Biochemist: The target is the transposase IS30-like HTH domain-containing protein from Edwardsiella.

Target sequence: MKRLWTKQEERQLEQGIADGQSLKAIAGQLGRTYASVSQKTYVMGLPRRAFYIDQWDINMAHALRAEGLTHPAIAEKLELERRTVDYIIYHKKPDSCHAAV

Starting minibinder sequence: MTDDEAFDLVAAALAEFAARRGLSSRSLIHVEDRPLGHFHALDPDGRFVFALVLEPDDGRFPLRGFSADGDENPDLLTDDMLAFAEERKAELAR

Predicted structure:
Amino acid sequence: MKRLWTKQEERQLEQGIADGQSLKAIAGQLGRTYASVSQKTYVMGLPRRAFYIDQWDINMAHALRAEGLTHPAIAEKLELERRTVDYIIYHKKPDSCHAAV
Amino acid sequence: MTDDEAFDLVAAALAEFAARRGLSSRSLIHVEDRPLGHFHALDPDGRFVFALVLEPDDGRFPLRGFSADGDENPDLLTDDMLAFAEERKAELAR
């Protein structure tokens, strides 16, 4: 059972991220699930900031959209991928109490 | 059940589970290929204790548990959490 990450697998994950590979492509190379690779990337501190969002990101993207910024402009300002901004705007709701602050 | 409903369901289940054990919880979404829900349990100092990851896939909602080191651990998927998710899923299907 390969439930534990080896140092070789961790280095392959790190190198794949540095090479610009998607986490799903790396997961296929390692024979691991997408979920496993995504969580391991997070715990190793290998930030893919452009792909991880929390409620603050959701609120900010909606506020910028309400100010009239395009999705690419929001992505640049928040340092997110365009696809991530598209996901927020089409699928997530802002927290209206926090968005006013 | 939509992907967003599934995310809210797991977030609520972890929040209740964590609160009963003196932990807090936090949710992140990873958006690269398709959205992954990362649901973290944190100790009172804010340190990461374990995670659940939800990978929605064509009407299926596989859920996996991970230790603080990022190793997969199926034992983190407690019977209470799985039963709660199934009951909520059945309610949404009505």

Structural biologist: All the structures and binding effects we discuss are computed predictions, not measurements.

Biochemist: What happens in the first trial, with P35L and H40K in the binder's second strand?

Structural biologist: The pair is expected to hurt badly. Leucine keeps proline's contact with target Y87, and lysine, like histidine, hydrogen-bonds to target Q39 and touches Y42. Elsewhere, binder R26 loses its hydrogen bond to target Y42, but neither substitution can be blamed individually.

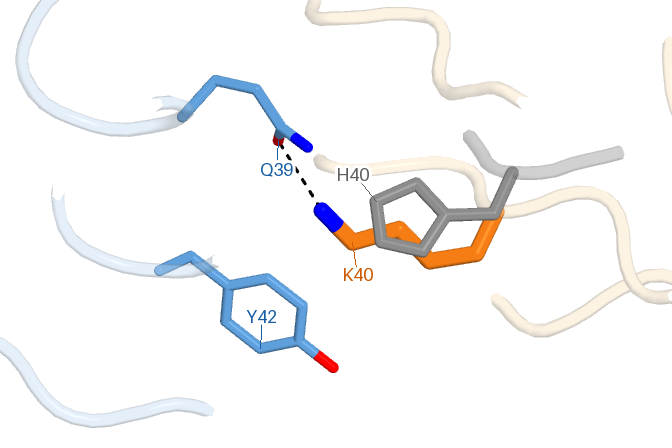
H40K beside target Q39 and Y42, with the old side chain gray, the new one orange and target residues blue. Throughout, dashed lines are the polar contacts of just the one model drawn; a bond that most other predictions lack is treated as absent in the text.

Biochemist: What about H30Y, in the first strand?

Structural biologist: That is expected to hurt. Histidine nestles among target L23, Y34, F51 and Y52 and hydrogen-bonds to S38. Tyrosine loses the F51 contact and that bond, so its larger ring may fit less well in this setting.

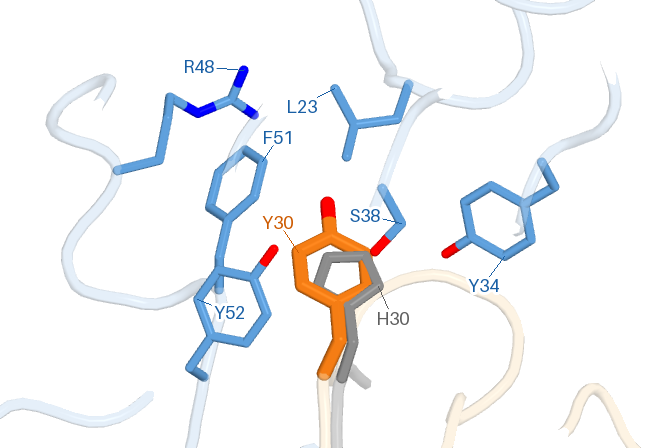
H30Y among target L23, Y34, S38, F51 and Y52.

Biochemist: And R34G, in the loop after that strand?

Structural biologist: It should make little difference. Glycine removes a positive charge near target K24 and makes a backbone hydrogen bond to target Y34. Both look favorable, yet bring no clear gain, so the starting design remains the parent sequence.

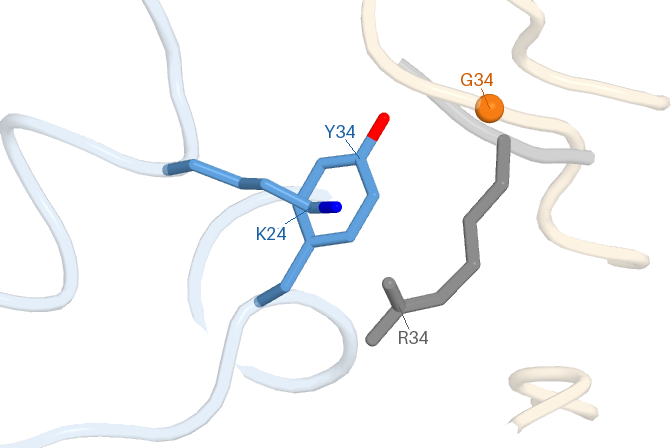
R34G near target K24 and Y34.

Biochemist: How does the loop substitution F48I fare?

Structural biologist: It is expected to help, and it joins the parent sequence. Phenylalanine rests against target V43, whereas isoleucine meets Y42. Binder R26 gains a salt bridge to target D54, and binder D4 and E72 gain hydrogen bonds to target Y87 and R3, respectively. Perhaps the smaller side chain lets the surfaces settle together.

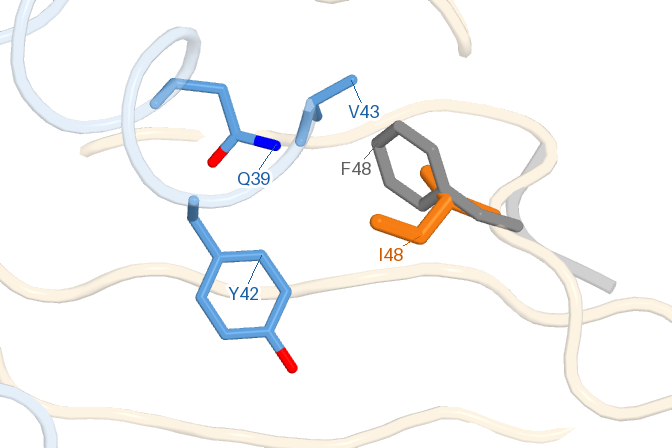
F48I beside target Q39, Y42 and V43.

Biochemist: What do I29M and V31N do in the first strand?

Structural biologist: Together they are expected to hurt severely. Binder I29 and V31 make backbone hydrogen bonds with target I53 and F51, respectively, and both bonds disappear. Isoleucine and valine branch close to the backbone and favor extended strands, so replacing them plausibly disrupts this pairing.

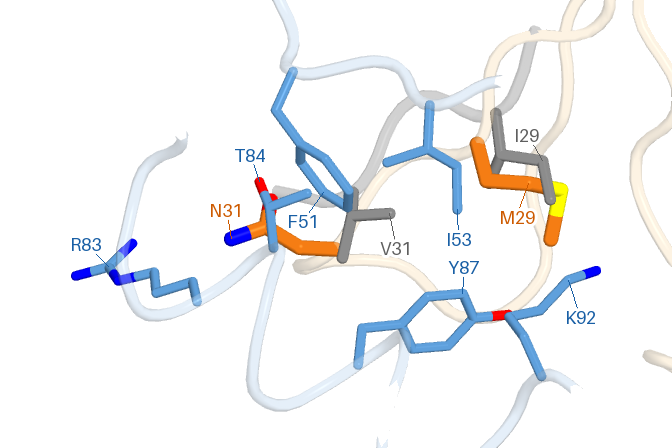
I29M and V31N near target F51, I53, R83 and Y87.

Biochemist: And H30Y with I48 in place?

Structural biologist: Again, it is expected to hurt. Tyrosine reaches target R48 and A50, but gives up the F51 contact and the hydrogen bond that histidine makes here with target Y34. The new contacts apparently don't compensate.

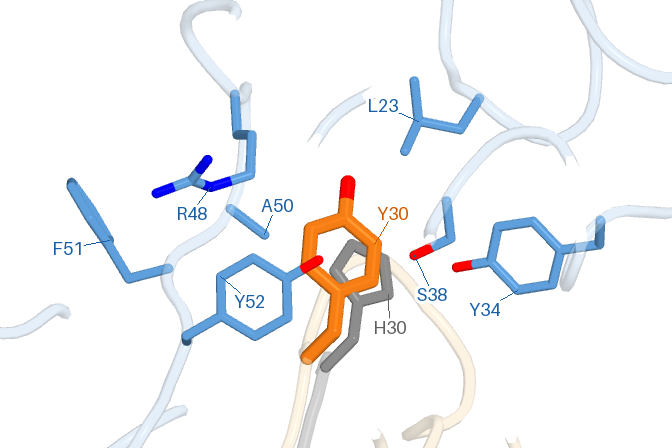
H30Y with target Y34, R48, A50 and F51.

Biochemist: Suppose R34G comes with P35I, at the start of the second strand?

Structural biologist: That combination is expected to help, and both are carried forward. Glycine only grazes target Y34, as arginine does in the parent sequence, and isoleucine replaces proline against target Y87. Nearby, binder D33 gains packing against target K24. The loop may be freer to adjust, though this trial doesn't separate the two substitutions.

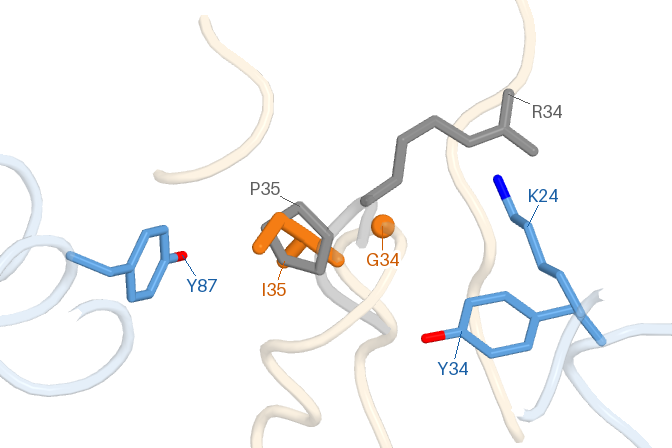
R34G and P35I near target K24, Y34 and Y87.

Biochemist: What about two loop substitutions, E32Y and D71Q?

Structural biologist: They are expected to hurt. Tyrosine stays against target F51 but loses glutamate's salt bridge to R48 and its contact with L23. Glutamine preserves aspartate's contacts with target L4 and the W5 backbone. The local disruption is at binder position 32, although either change could contribute.

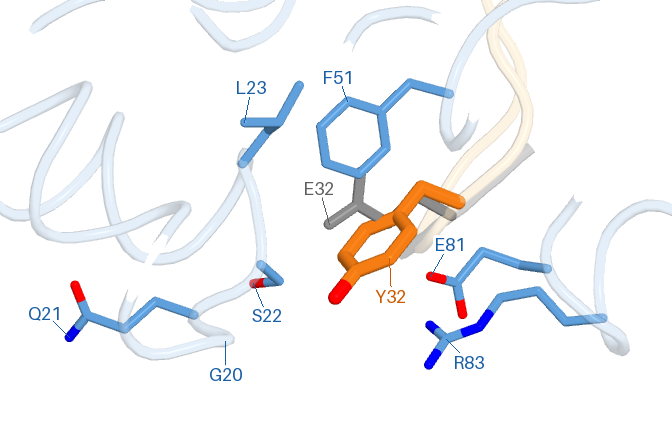
E32Y among target S22, L23, F51 and R83.

Biochemist: And E32K alone?

Structural biologist: Reversing the charge is expected to hurt. Lysine trades the salt bridge with target R48 for one with E81 and leaves L23, suggesting that the two bridges aren't interchangeable.

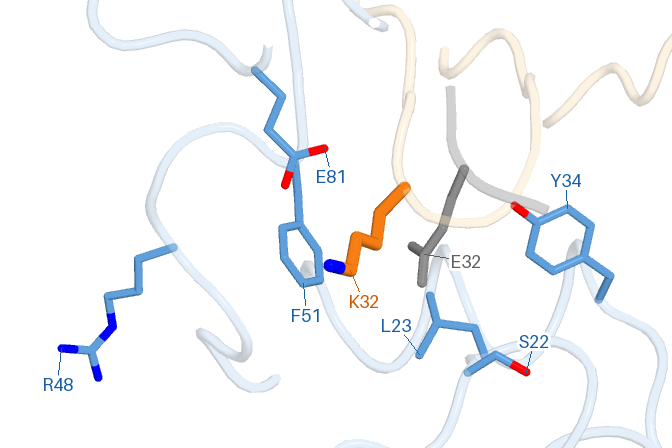
E32K with target L23, R48, F51 and E81.

Biochemist: How about I29L in the first strand, with E55R in a loop?

Structural biologist: This pair is expected to hurt greatly. In the parent sequence, I29 pairs with target I53 and touches Y87 and K92, while binder E55 only brushes target Y34 and A35. The variant can't be placed reliably on the target, so there are no new contacts to interpret.

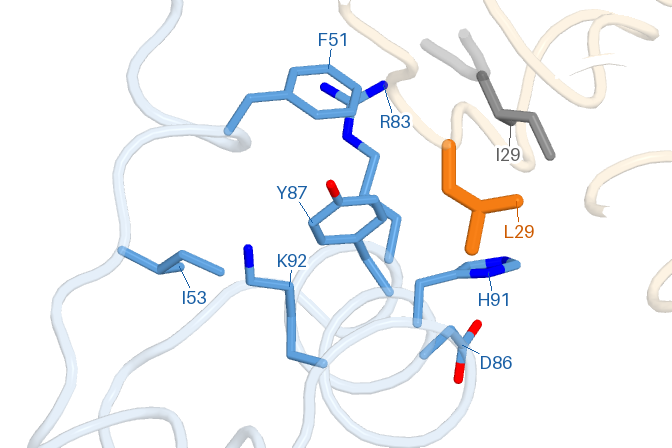
I29L near target I53, Y87 and K92.

Biochemist: What happens with L28I in the first strand, plus E32G?

Structural biologist: The expected effect is about neutral, and neither is kept. Isoleucine retains leucine's contacts with target Y42 and D54 and adds Y52. Glycine loses the bridge to target R48, but its backbone hydrogen-bonds to R83. Gains may offset losses, so that bridge doesn't seem indispensable.

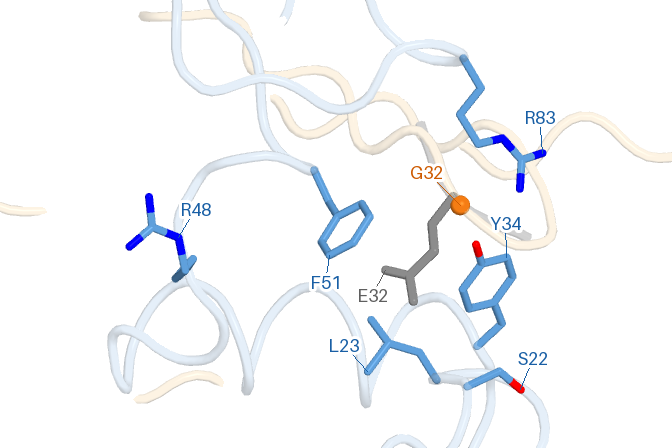
E32G near target L23, R48, F51 and R83.

Biochemist: And A41V, in the second strand?

Structural biologist: No real change is expected, and alanine stays. Neither side chain makes a lasting contact with the target, which probably explains the indifference.

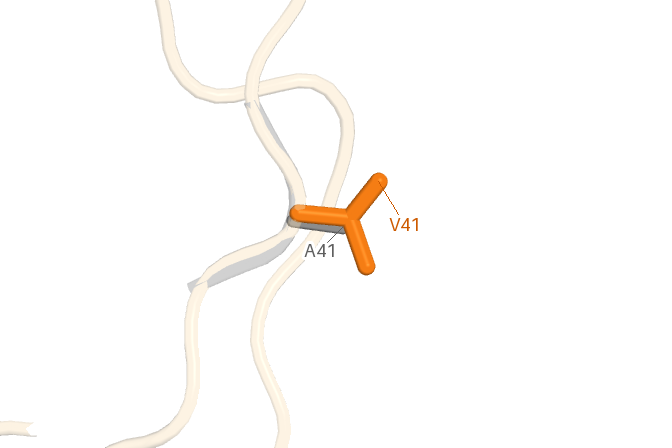
A41V, with no target residue close enough to be drawn.

Biochemist: What does H30T do?

Structural biologist: It is expected to hurt a great deal. Threonine keeps the hydrogen bond to target S38 and the contact with Y52, but no longer reaches L23, Y34 or F51. This largely aromatic pocket seems to need the bulk of a ring, which a hydrogen bond alone can't replace.

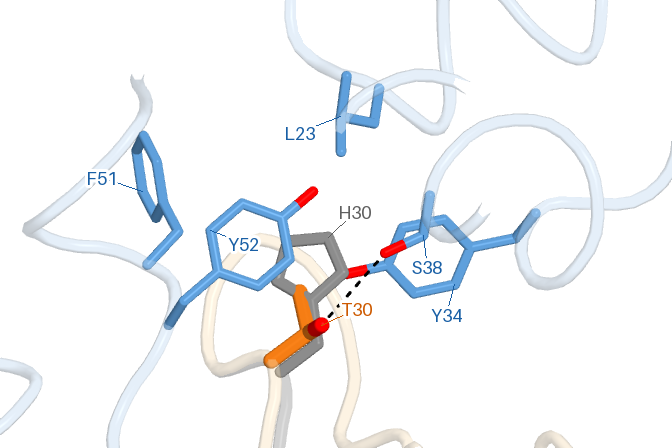
H30T among target L23, Y34, S38, F51 and Y52.

Biochemist: And S27D in the first strand, with L36H in the second?

Structural biologist: These are expected to hurt substantially. Aspartate loses serine's faint contacts with target I53 and D54, while histidine puts a more polar group than leucine against target Y34. The salt bridges to target D54 and R48 also vanish. Repulsion near D54 or poorer hydrophobic packing could be responsible.

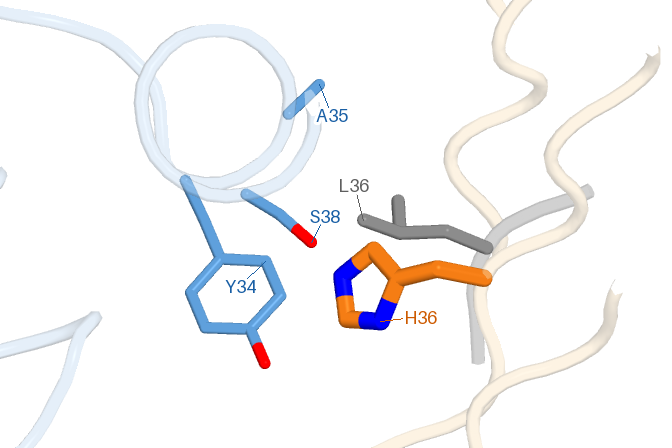
L36H beside target Y34, A35 and S38.

Biochemist: What about H30Y together with the loop substitution D71T?

Structural biologist: This pairing is expected to help, and both enter the parent sequence. Tyrosine now keeps histidine's contacts with target L23, Y34, F51 and Y52, and hydrogen-bonds to R48 instead of S38. Threonine stays against target L4 but loses the bond to W5. Both earlier tyrosine variants lose F51, so retaining it may matter. Whether the difference comes from D71T or the inherited G34 and I35 is unresolved.

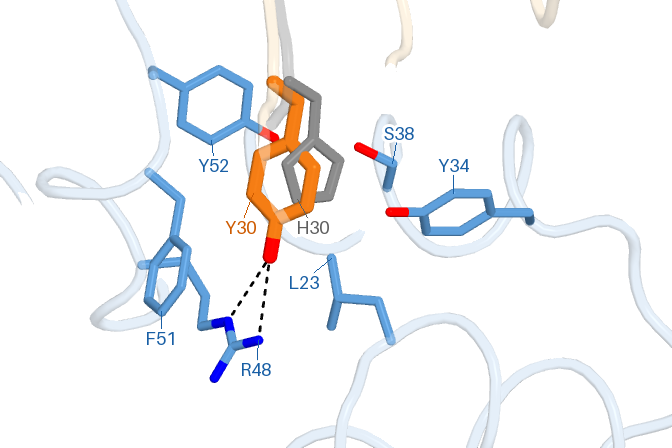
H30Y amid target L23, Y34, R48, F51 and Y52.

Biochemist: How does E32Q fare on that parent sequence?

Structural biologist: It is expected to hurt sharply. Glutamine is similar in size but uncharged, and keeps only the contact with target F51, losing S22, the L23 backbone hydrogen bond and the R48 salt bridge. A full-sized side chain here may need a negative charge to hold it in place.

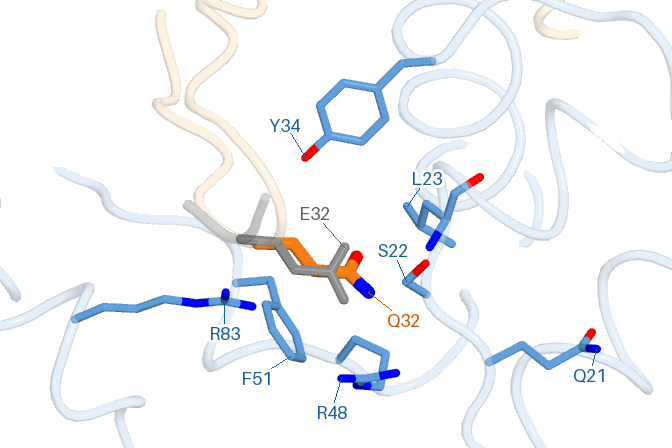
E32Q near target S22, L23, R48 and F51.

Biochemist: Which design comes out best overall?

Structural biologist: The one carrying H30Y, R34G, P35I, F48I and D71T. It is predicted to be far better than the starting design, with a confidently modelled interface.

Its sequence is: MTDDEAFDLVAAALAEFAARRGLSSRSLIYVEDGILGHFHALDPDGRIVFALVLEPDDGRFPLRGFSADGTENPDLLTDDMLAFAEERKAELAR

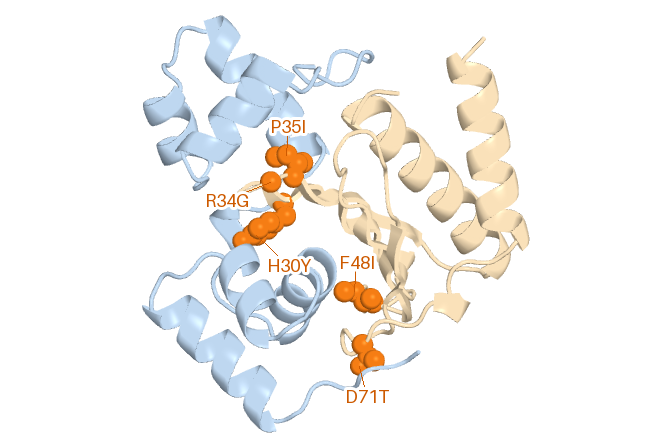
The whole final complex, with the target pale blue, the binder pale orange and side chains that differ from the start as orange spheres.

Biochemist: So what does this target want from a binder?

Structural biologist: The predictions favor a first strand with branched, hydrophobic I29 and V31 pairing with the backbone of target I53 and F51. Between them, position 30 needs a ring against target L23, Y34, F51 and Y52, with histidine or tyrosine preferred depending on the surrounding sequence. Glutamate suits binder position 32, opposite target R48.

They also favor binder I48 against target Y42, and binder G34 together with I35, which lies against target Y87. Binder H38, H40, V53 and F66 cover the helix around target Q39, though none is tested alone.

Avoid shrinking position 30 to threonine or putting lysine or glutamine at 32. Be wary of replacing I29, V31, L36 or H40, although that evidence comes only from paired substitutions.